A binder at this site had to cover exposed aromatic and small nonpolar side chains while accommodating the arginines, serine hydroxyls and open backbone groups around them. The surface, mostly strands and loops beside a stretch of helix, belonged to the single-stranded DNA-binding protein of an unclassified Pseudactinotalea, and the binder was a helical miniprotein of 90 residues.

Target sequence: MSEDIQMSEALHGHVGTDPKATRTASGSTRVTFRLGVAQRVQNIEGEWADGTPTYVTVAMYGASAERTAARVRKGDNLIVAGRLHSFEVTDETNGPRALKEFRASRVGFDLNITNLTPDRPTGAPSAHANTGTVPQVANGPASPPADPSAAAAPGMSM

Starting binder: SYLKKLIKLLKKILNKLLKKNHKKIIKKVIKKIEKKYKKGEDKLTKKEAKEAAKDLSNLEEELLKYGDASEEVQDFMFFLDDHPEAIKNQ

Predicted complex (target, then binder):
Amino acid sequence: MSEDIQMSEALHGHVGTDPKATRTASGSTRVTFRLGVAQRVQNIEGEWADGTPTYVTVAMYGASAERTAARVRKGDNLIVAGRLHSFEVTDETNGPRALKEFRASRVGFDLNITNLTPDRPTGAPSAHANTGTVPQVANGPASPPADPSAAAAPGMSM
Amino acid sequence: SYLKKLIKLLKKILNKLLKKNHKKIIKKVIKKIEKKYKKGEDKLTKKEAKEAAKDLSNLEEELLKYGDASEEVQDFMFFLDDHPEAIKNQ
């Protein structure tokens, strides 16, 4: 059971407002922004077209939220992973209203839209050539026979 | 009770942690809350809530390198923000 792949819900869209950071009563940072999720609509002839985006508030807490607020701006195209949460608020004028909030744990740029290449370390480990090319190491006439199969790596170590 | 729910959330975080020093932090938070729960209490003080949230925020910062437990830490933080009544008014 716990070895199963855990799955999260995901949305993708464009950032509609710059992220806003506030401090909670417990001292954590809460970050919110609006995400415009594209809608596809079908006309009466069966053809699909883009509709007006639906906006949802994305919320996060803590260090990941601070990182998001530092790096994300209005107009960015994101994929967010987490869970859609529905709740109710009461407005004195309009009565109870249902609201939705996407509670995100991960944020990434949508590479289908954002031309982005990550900065990769140039010092990725390269193996020094194994000097285990010692096909001729045991020069003992009375030595037990060695298995000859391991010796001949052609890698001229440099 | 709110303390029982908090303990359950913290145990979910603990189950996903890889490093011993990270586990020690969460086990300490769990132990403090379990002690209160066993005494029949059902709320945290403001100081206790701030300390727990700070410990988890610091832990999350370390976890950003791995992405482990990030959803579970968010769940804990959301619970505290969703339920101000779980914290004593003093």

Every structure and outcome here came from computation, and none was measured. Each trial made one mutation in the template, meaning the best binder up to that point.

With E60A in place, predicted binding fell. In the starting design, this glutamate on binder helix 3 hydrogen-bonded to the backbone of target A63 and to target S64, against which it also rested. Alanine has no side-chain group for such bonds, which may explain the decline. The variant yielded no reliable model of the complex, however, so its contacts remained unknown.

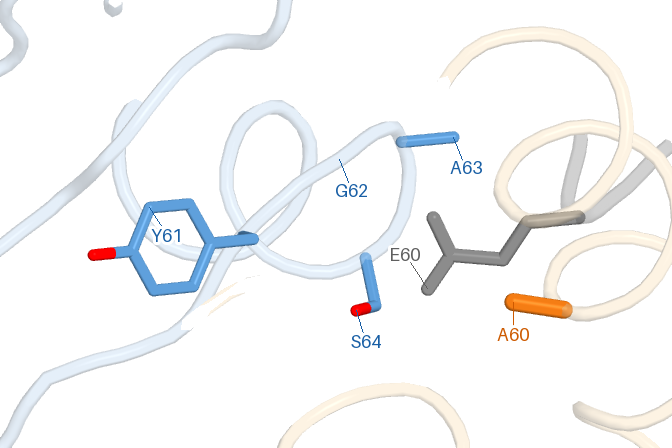
E60A beside target Y61, G62, A63 and S64, with the old side chain in gray, the new one in orange and target residues in blue. Each close-up shows one of several predicted models, with close polar atoms joined by dashes; the discussion ignores those that don't recur across predictions.

Predicted binding by the S57N variant surpassed that of the template. The serine, also on helix 3, had only grazed target G62 and A63. Asparagine lay against target S28 and hydrogen-bonded to it, while binder E60 gained contact with target G62. The longer amide apparently reached a loop hydroxyl that serine could not, and S57N was carried forward.

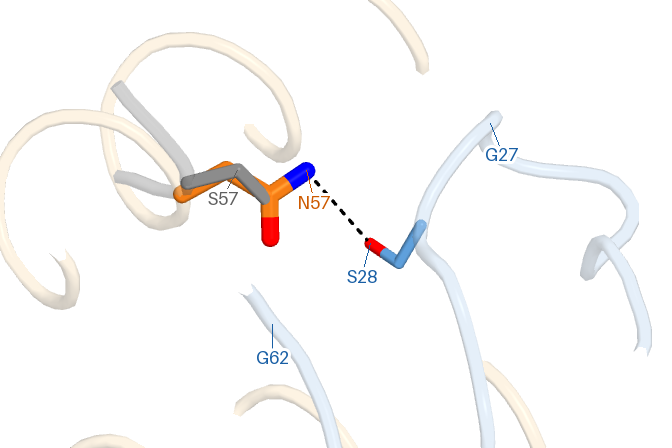
S57N with target G27, S28 and G62.

The F78T variant, modelled in complex with the target, seemed a much weaker binder. From helix 4, phenylalanine had covered target A59, Y61 and R103. Threonine kept only the contact with R103, adding a hydrogen bond to it. That bond was probably poor compensation for the broad nonpolar surface that the ring had buried.

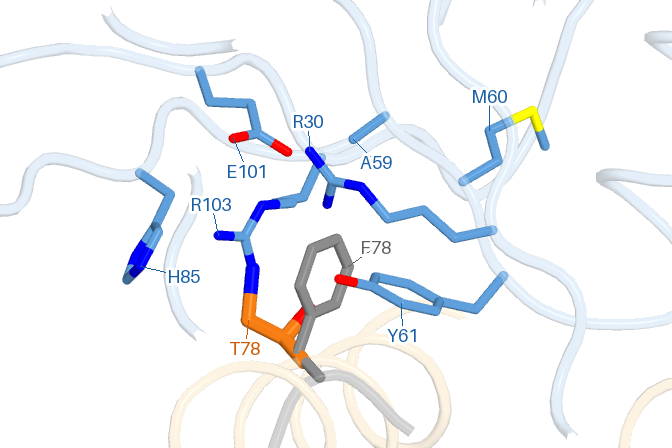
F78T among target residues including A59, Y61 and R103.

Predicted engagement of the target waned with L64F. The helix 3 leucine had touched target S64 and R67, and its backbone had hydrogen-bonded to target R106. Phenylalanine added contact with target A63 but lost the backbone bond, and binder N57 replaced binder E60 against target G62. The bulkier ring may have shifted the helix unfavorably despite touching more of the neighboring surface.

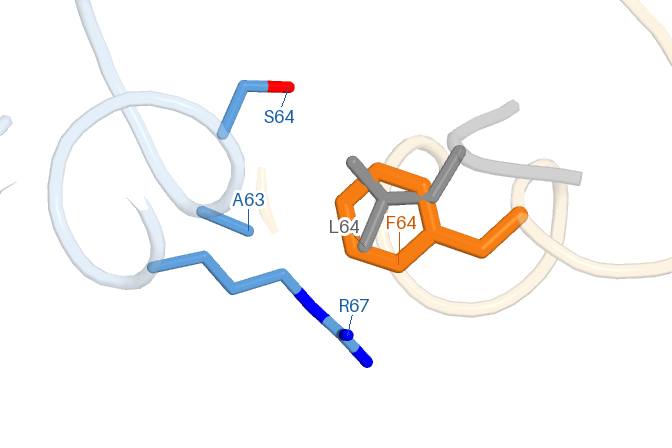
L64F with target A63, S64 and R67.

With Q74N, computed binding came out far weaker than for the template. This helix 4 glutamine had nestled against target M60, Y61 and S105 and hydrogen-bonded to the Y61 backbone. Asparagine offered the same amide on a chain one carbon shorter and scarcely reached the target. Binder E60 also lost its contacts with target G62 and the S64 backbone. Side-chain length therefore appeared to matter here.

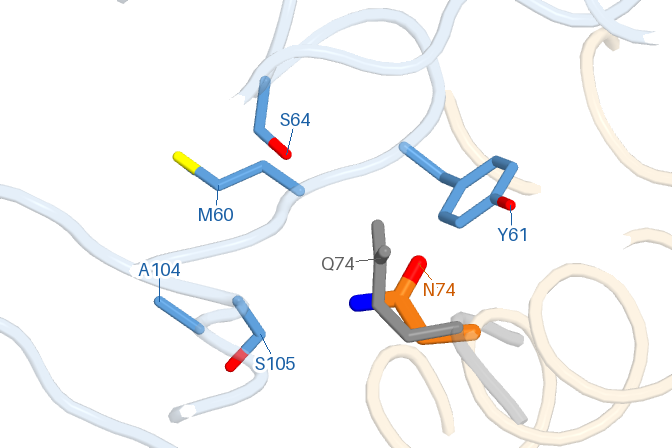
Q74N with target M60, Y61, S64, A104 and S105.

With E71L in place, predicted binding rose. The helix 4 glutamate had touched target G82, hydrogen-bonded to target S8 and formed a salt bridge with target R83. Leucine gave up both polar interactions and settled against target G82, R83, R103 and S105. Binder D75 also took over from binder D82 as the salt-bridge partner of target R103. Arginines have nonpolar stems, and covering these may have been worth more than pairing a charge that is costly to remove from water. The template became S57N/E71L.

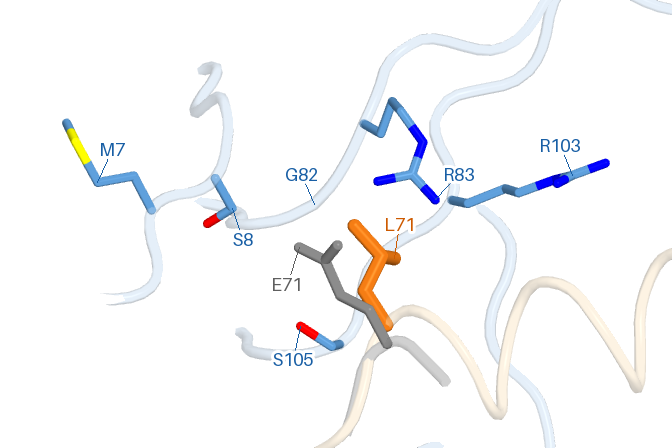
E71L among target residues including S8, G82, R83, R103 and S105.

Predicted binding by the L64N variant trailed far behind that of the new template. Leucine had rested on target A63 and S64, whereas asparagine made only a hydrogen bond from its backbone to target R106. Binder A69 also came away from target S105 and R106. Together with the phenylalanine result, this suggested a need for a nonpolar side chain of moderate size.

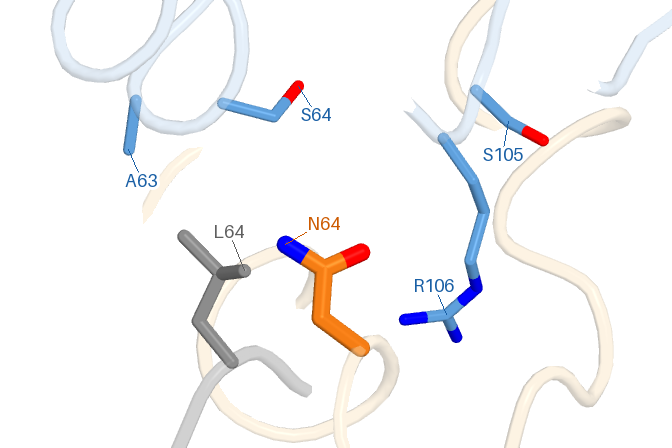
L64N with target A63, S64, S105 and R106.

Modelled with the target, the L71R variant appeared to bind far more weakly. Arginine left the patch that leucine had covered, touching target Q6 and hydrogen-bonding to target S8 and the M7 backbone. Its positive charge also sat close to that of target R83. Repulsion and lost nonpolar contact plausibly outweighed the new bonds.

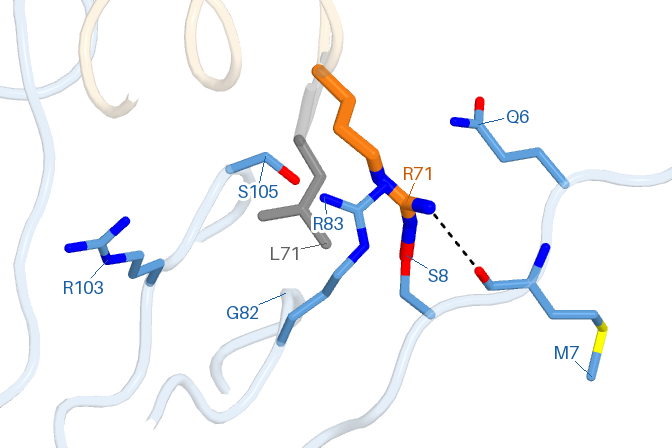
L71R among target residues including Q6, M7, S8 and R83.

Computed engagement of the target dropped sharply with E61N. The helix 3 glutamate had only brushed target A63, and asparagine actually sat closer against it, so the local contact did not explain the result. Changes nearby may have contributed: binder L64 left target A63, binder A69 left target S105, and the binder's backbone bonds to target R106 were rearranged.

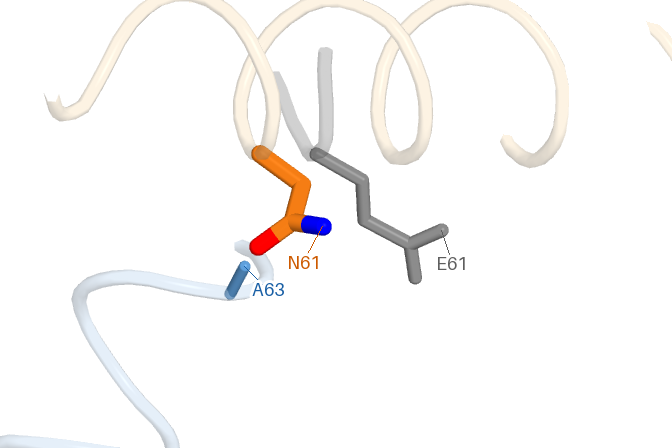
E61N with target A63.

With K16Q, predicted binding came out weaker than for the template. Lysine on helix 1 had leaned on target Q6, near the target's amino terminus, and the shorter glutamine hardly met it. Binder E72 and D82 gained salt bridges to target R83 and R103, respectively, but these did not rescue the variant. The lysine's reach may have been useful at this edge of the interface.

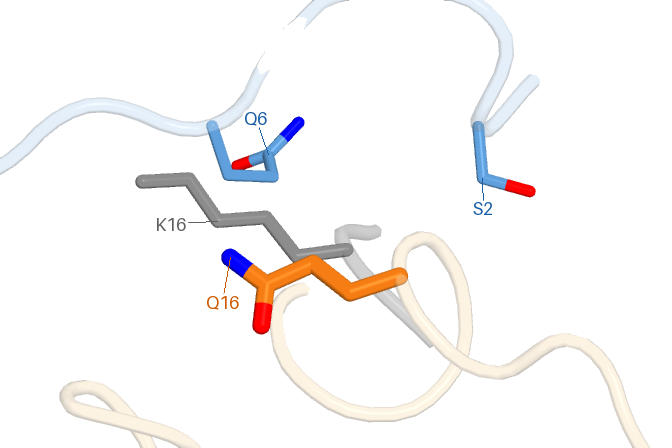
K16Q with target S2 and Q6.

With L80F in place, modelled binding fell. Leucine on helix 4 had only skimmed target S26, and phenylalanine found no lasting contact. The cost was presumably indirect: binder N57 lost its bond to the target A63 backbone, binder M77 left target S28, and the salt bridge with target R103 passed from binder D75 to D82.

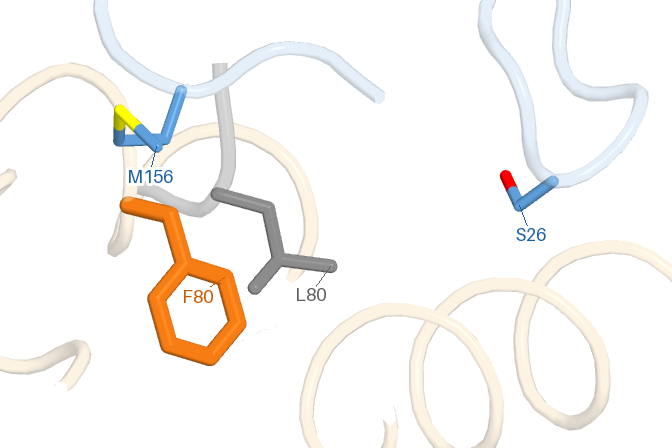
L80F with target S26 and M156.

Predicted binding by the E60I variant lagged well behind that of the template, a large loss. Glutamate had touched target G62 and hydrogen-bonded to the backbones of target A63 and S64, as well as to the S64 side chain. Isoleucine made none of these bonds and only grazed target Y61 and G62. Backbone amides at the start of a helix welcome a carboxylate, and a branched hydrocarbon probably left them unsatisfied.

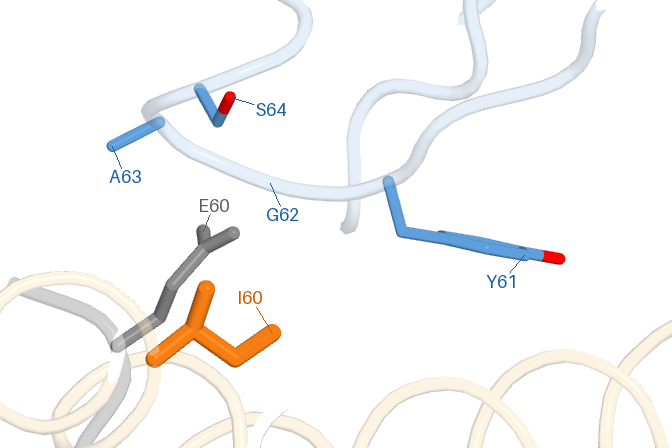
E60I with target Y61, G62, A63 and S64.

The M77I variant, modelled with the target, seemed a much weaker binder. Methionine on helix 4 had lain across target S28 and Y61. Isoleucine is also nonpolar, but it is shorter and branches near the backbone, so it may have fitted this space poorly. That reading stayed tentative because the variant could not be placed on the target with confidence.

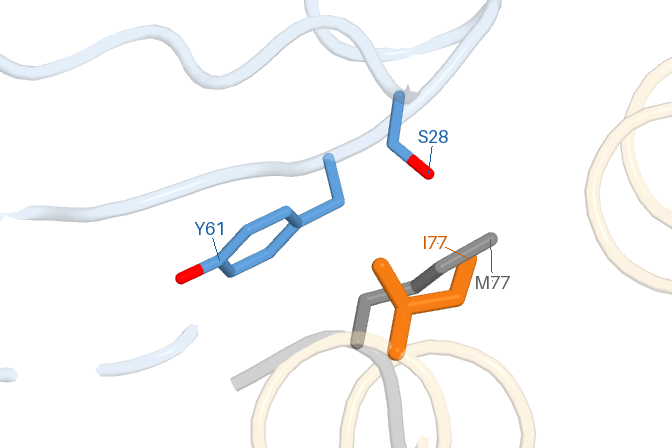
M77I with target S28 and Y61.

Predicted engagement of the target intensified with K65P. The lysine, late in helix 3, had made no persistent target contact, and proline only brushed target R106 and P141. Elsewhere, binder N57 traded its bond to the target A63 backbone for a bond and close contact with target S28, and binder E60 replaced binder L64 against target A63. Proline restricts the backbone and may have helped by repositioning these residues. The template became S57N/K65P/E71L.

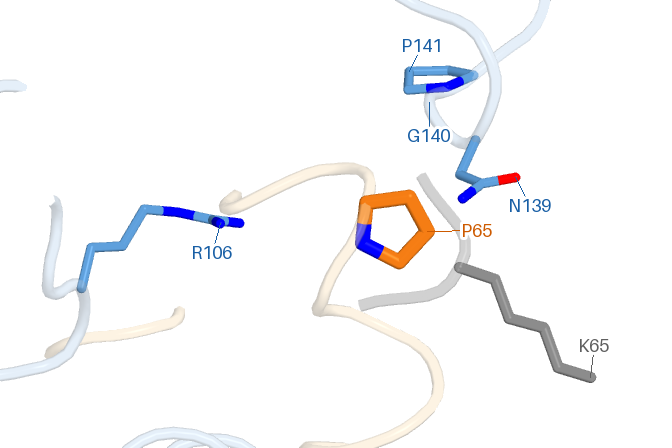
K65P with target R106, N139, G140 and P141, the old binder superimposed on the new pose.

With F78Y, computed binding came out weaker than for this template. Tyrosine kept the ring's contacts with target Y61 and R103 but exchanged target A59 for E101, and binder D75 replaced D82 in pairing with target R103. Both substitutions at this position lost target A59, suggesting that an unsubstituted ring fitted best. The retained aromatic surface may explain why this setback was milder than that with threonine.

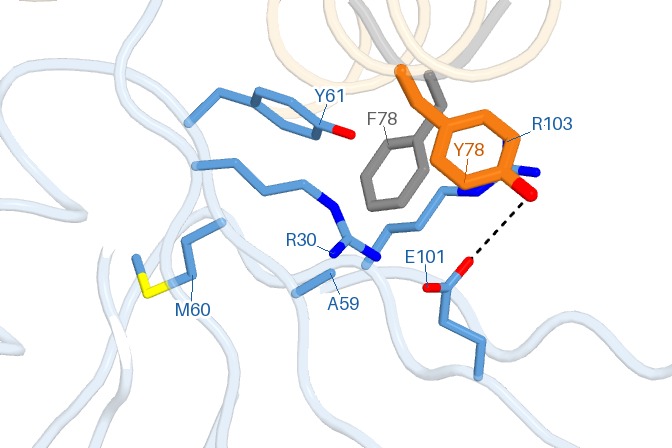
F78Y among target residues including A59, Y61, E101 and R103.

With K50R in place, predicted binding stayed about level. Both side chains rested on target S26 from helix 3, and no other contact changed. One long, positively charged residue apparently served as well as the other against this loop. The template kept its lysine.

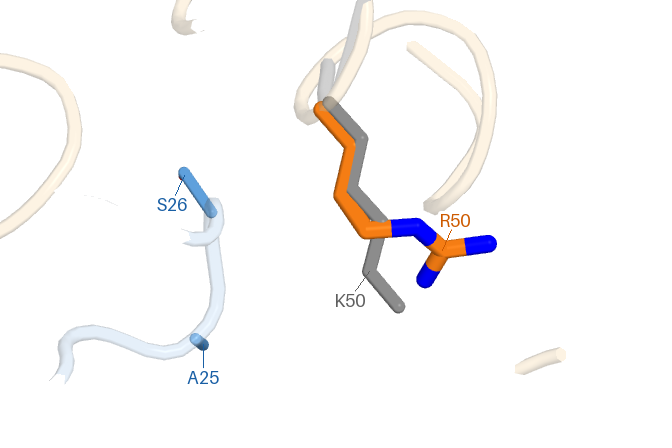
K50R with target A25 and S26.

Predicted binding by the Q74V variant trailed that of the template. Valine lost glutamine's hydrogen bond to the target Y61 backbone and its close fit against target M60, Y61 and S105, making only glancing contact with target R103, A104 and S105. Like asparagine, it seemed too short for the position, and it also lacked a hydrogen-bonding group.

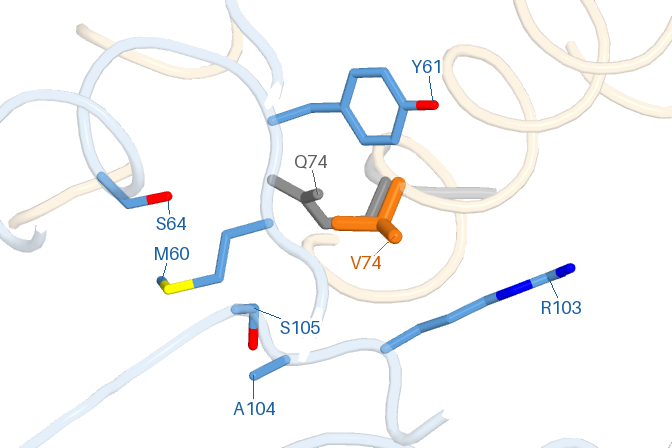
Q74V among target residues including M60, Y61, R103 and S105.

Modelled engagement of the target waned steeply with E60D. Aspartate preserved the charge and the bonds to the backbones of target A63 and S64, but lost the bond to the S64 side chain and the snug contact with target G62 and A63. Binder N57 and D81 also lost close contact with target S28 and T24, respectively. Charge alone was apparently insufficient, and glutamate's extra carbon may have allowed all these interactions at once.

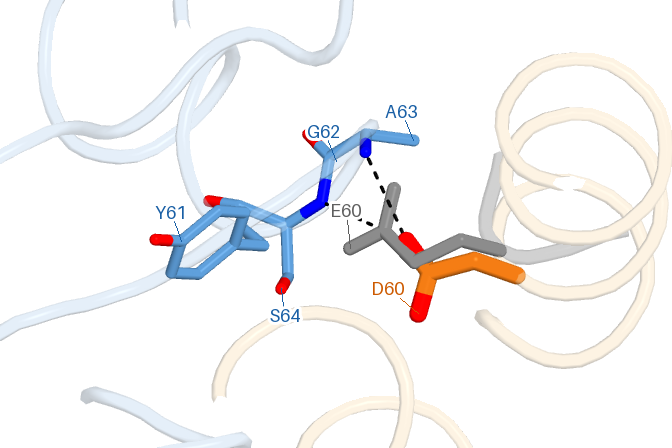
E60D with target Y61, G62, A63 and S64.

The best design overall was S57N/K65P/E71L, which had a confidently modelled interface and was predicted to bind far better than the starting binder.

Final binder: SYLKKLIKLLKKILNKLLKKNHKKIIKKVIKKIEKKYKKGEDKLTKKEAKEAAKDLNNLEEELLPYGDASLEVQDFMFFLDDHPEAIKNQ

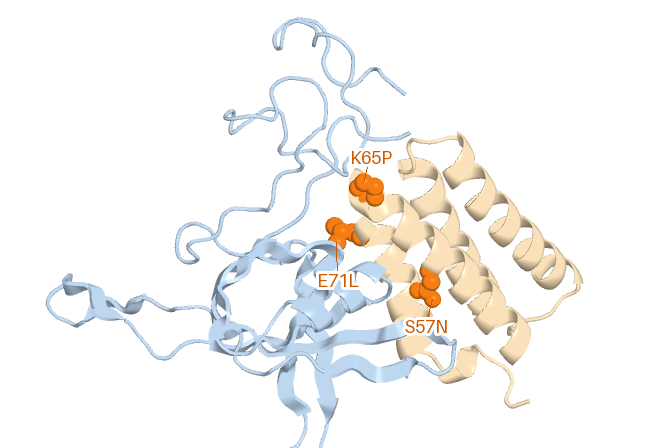
The whole final complex, with the target in pale blue, the binder in pale orange and the S57N/K65P/E71L side chains as orange spheres.

The predictions favored an interface carried by binder helices 3 and 4. On helix 4, they preferred a full-length glutamine at 74, a flexible methionine at 77 and phenylalanine at 78, all gathered around target Y61, with leucine at 71 beside target G82 and R83. Binder D75, D81 and D82 paired with target R83, R30 and R103 in the final model, although no mutation tested them. On helix 3, the predictions favored asparagine at 57 to reach target S28, glutamate at 60 to bond with target A63 and S64, and leucine at 64. Binder E61 and P65 were preferred for less direct reasons, and lysine was preferred at binder position 16, while position 50 accepted lysine or arginine. The changes to avoid, by these predictions, were shortening the binder's side chains at 60 or 74, placing a positive charge at 71, introducing branching at 77, adding polarity at 64 or 78, and enlarging the leucines at 64 or 80 to phenylalanine.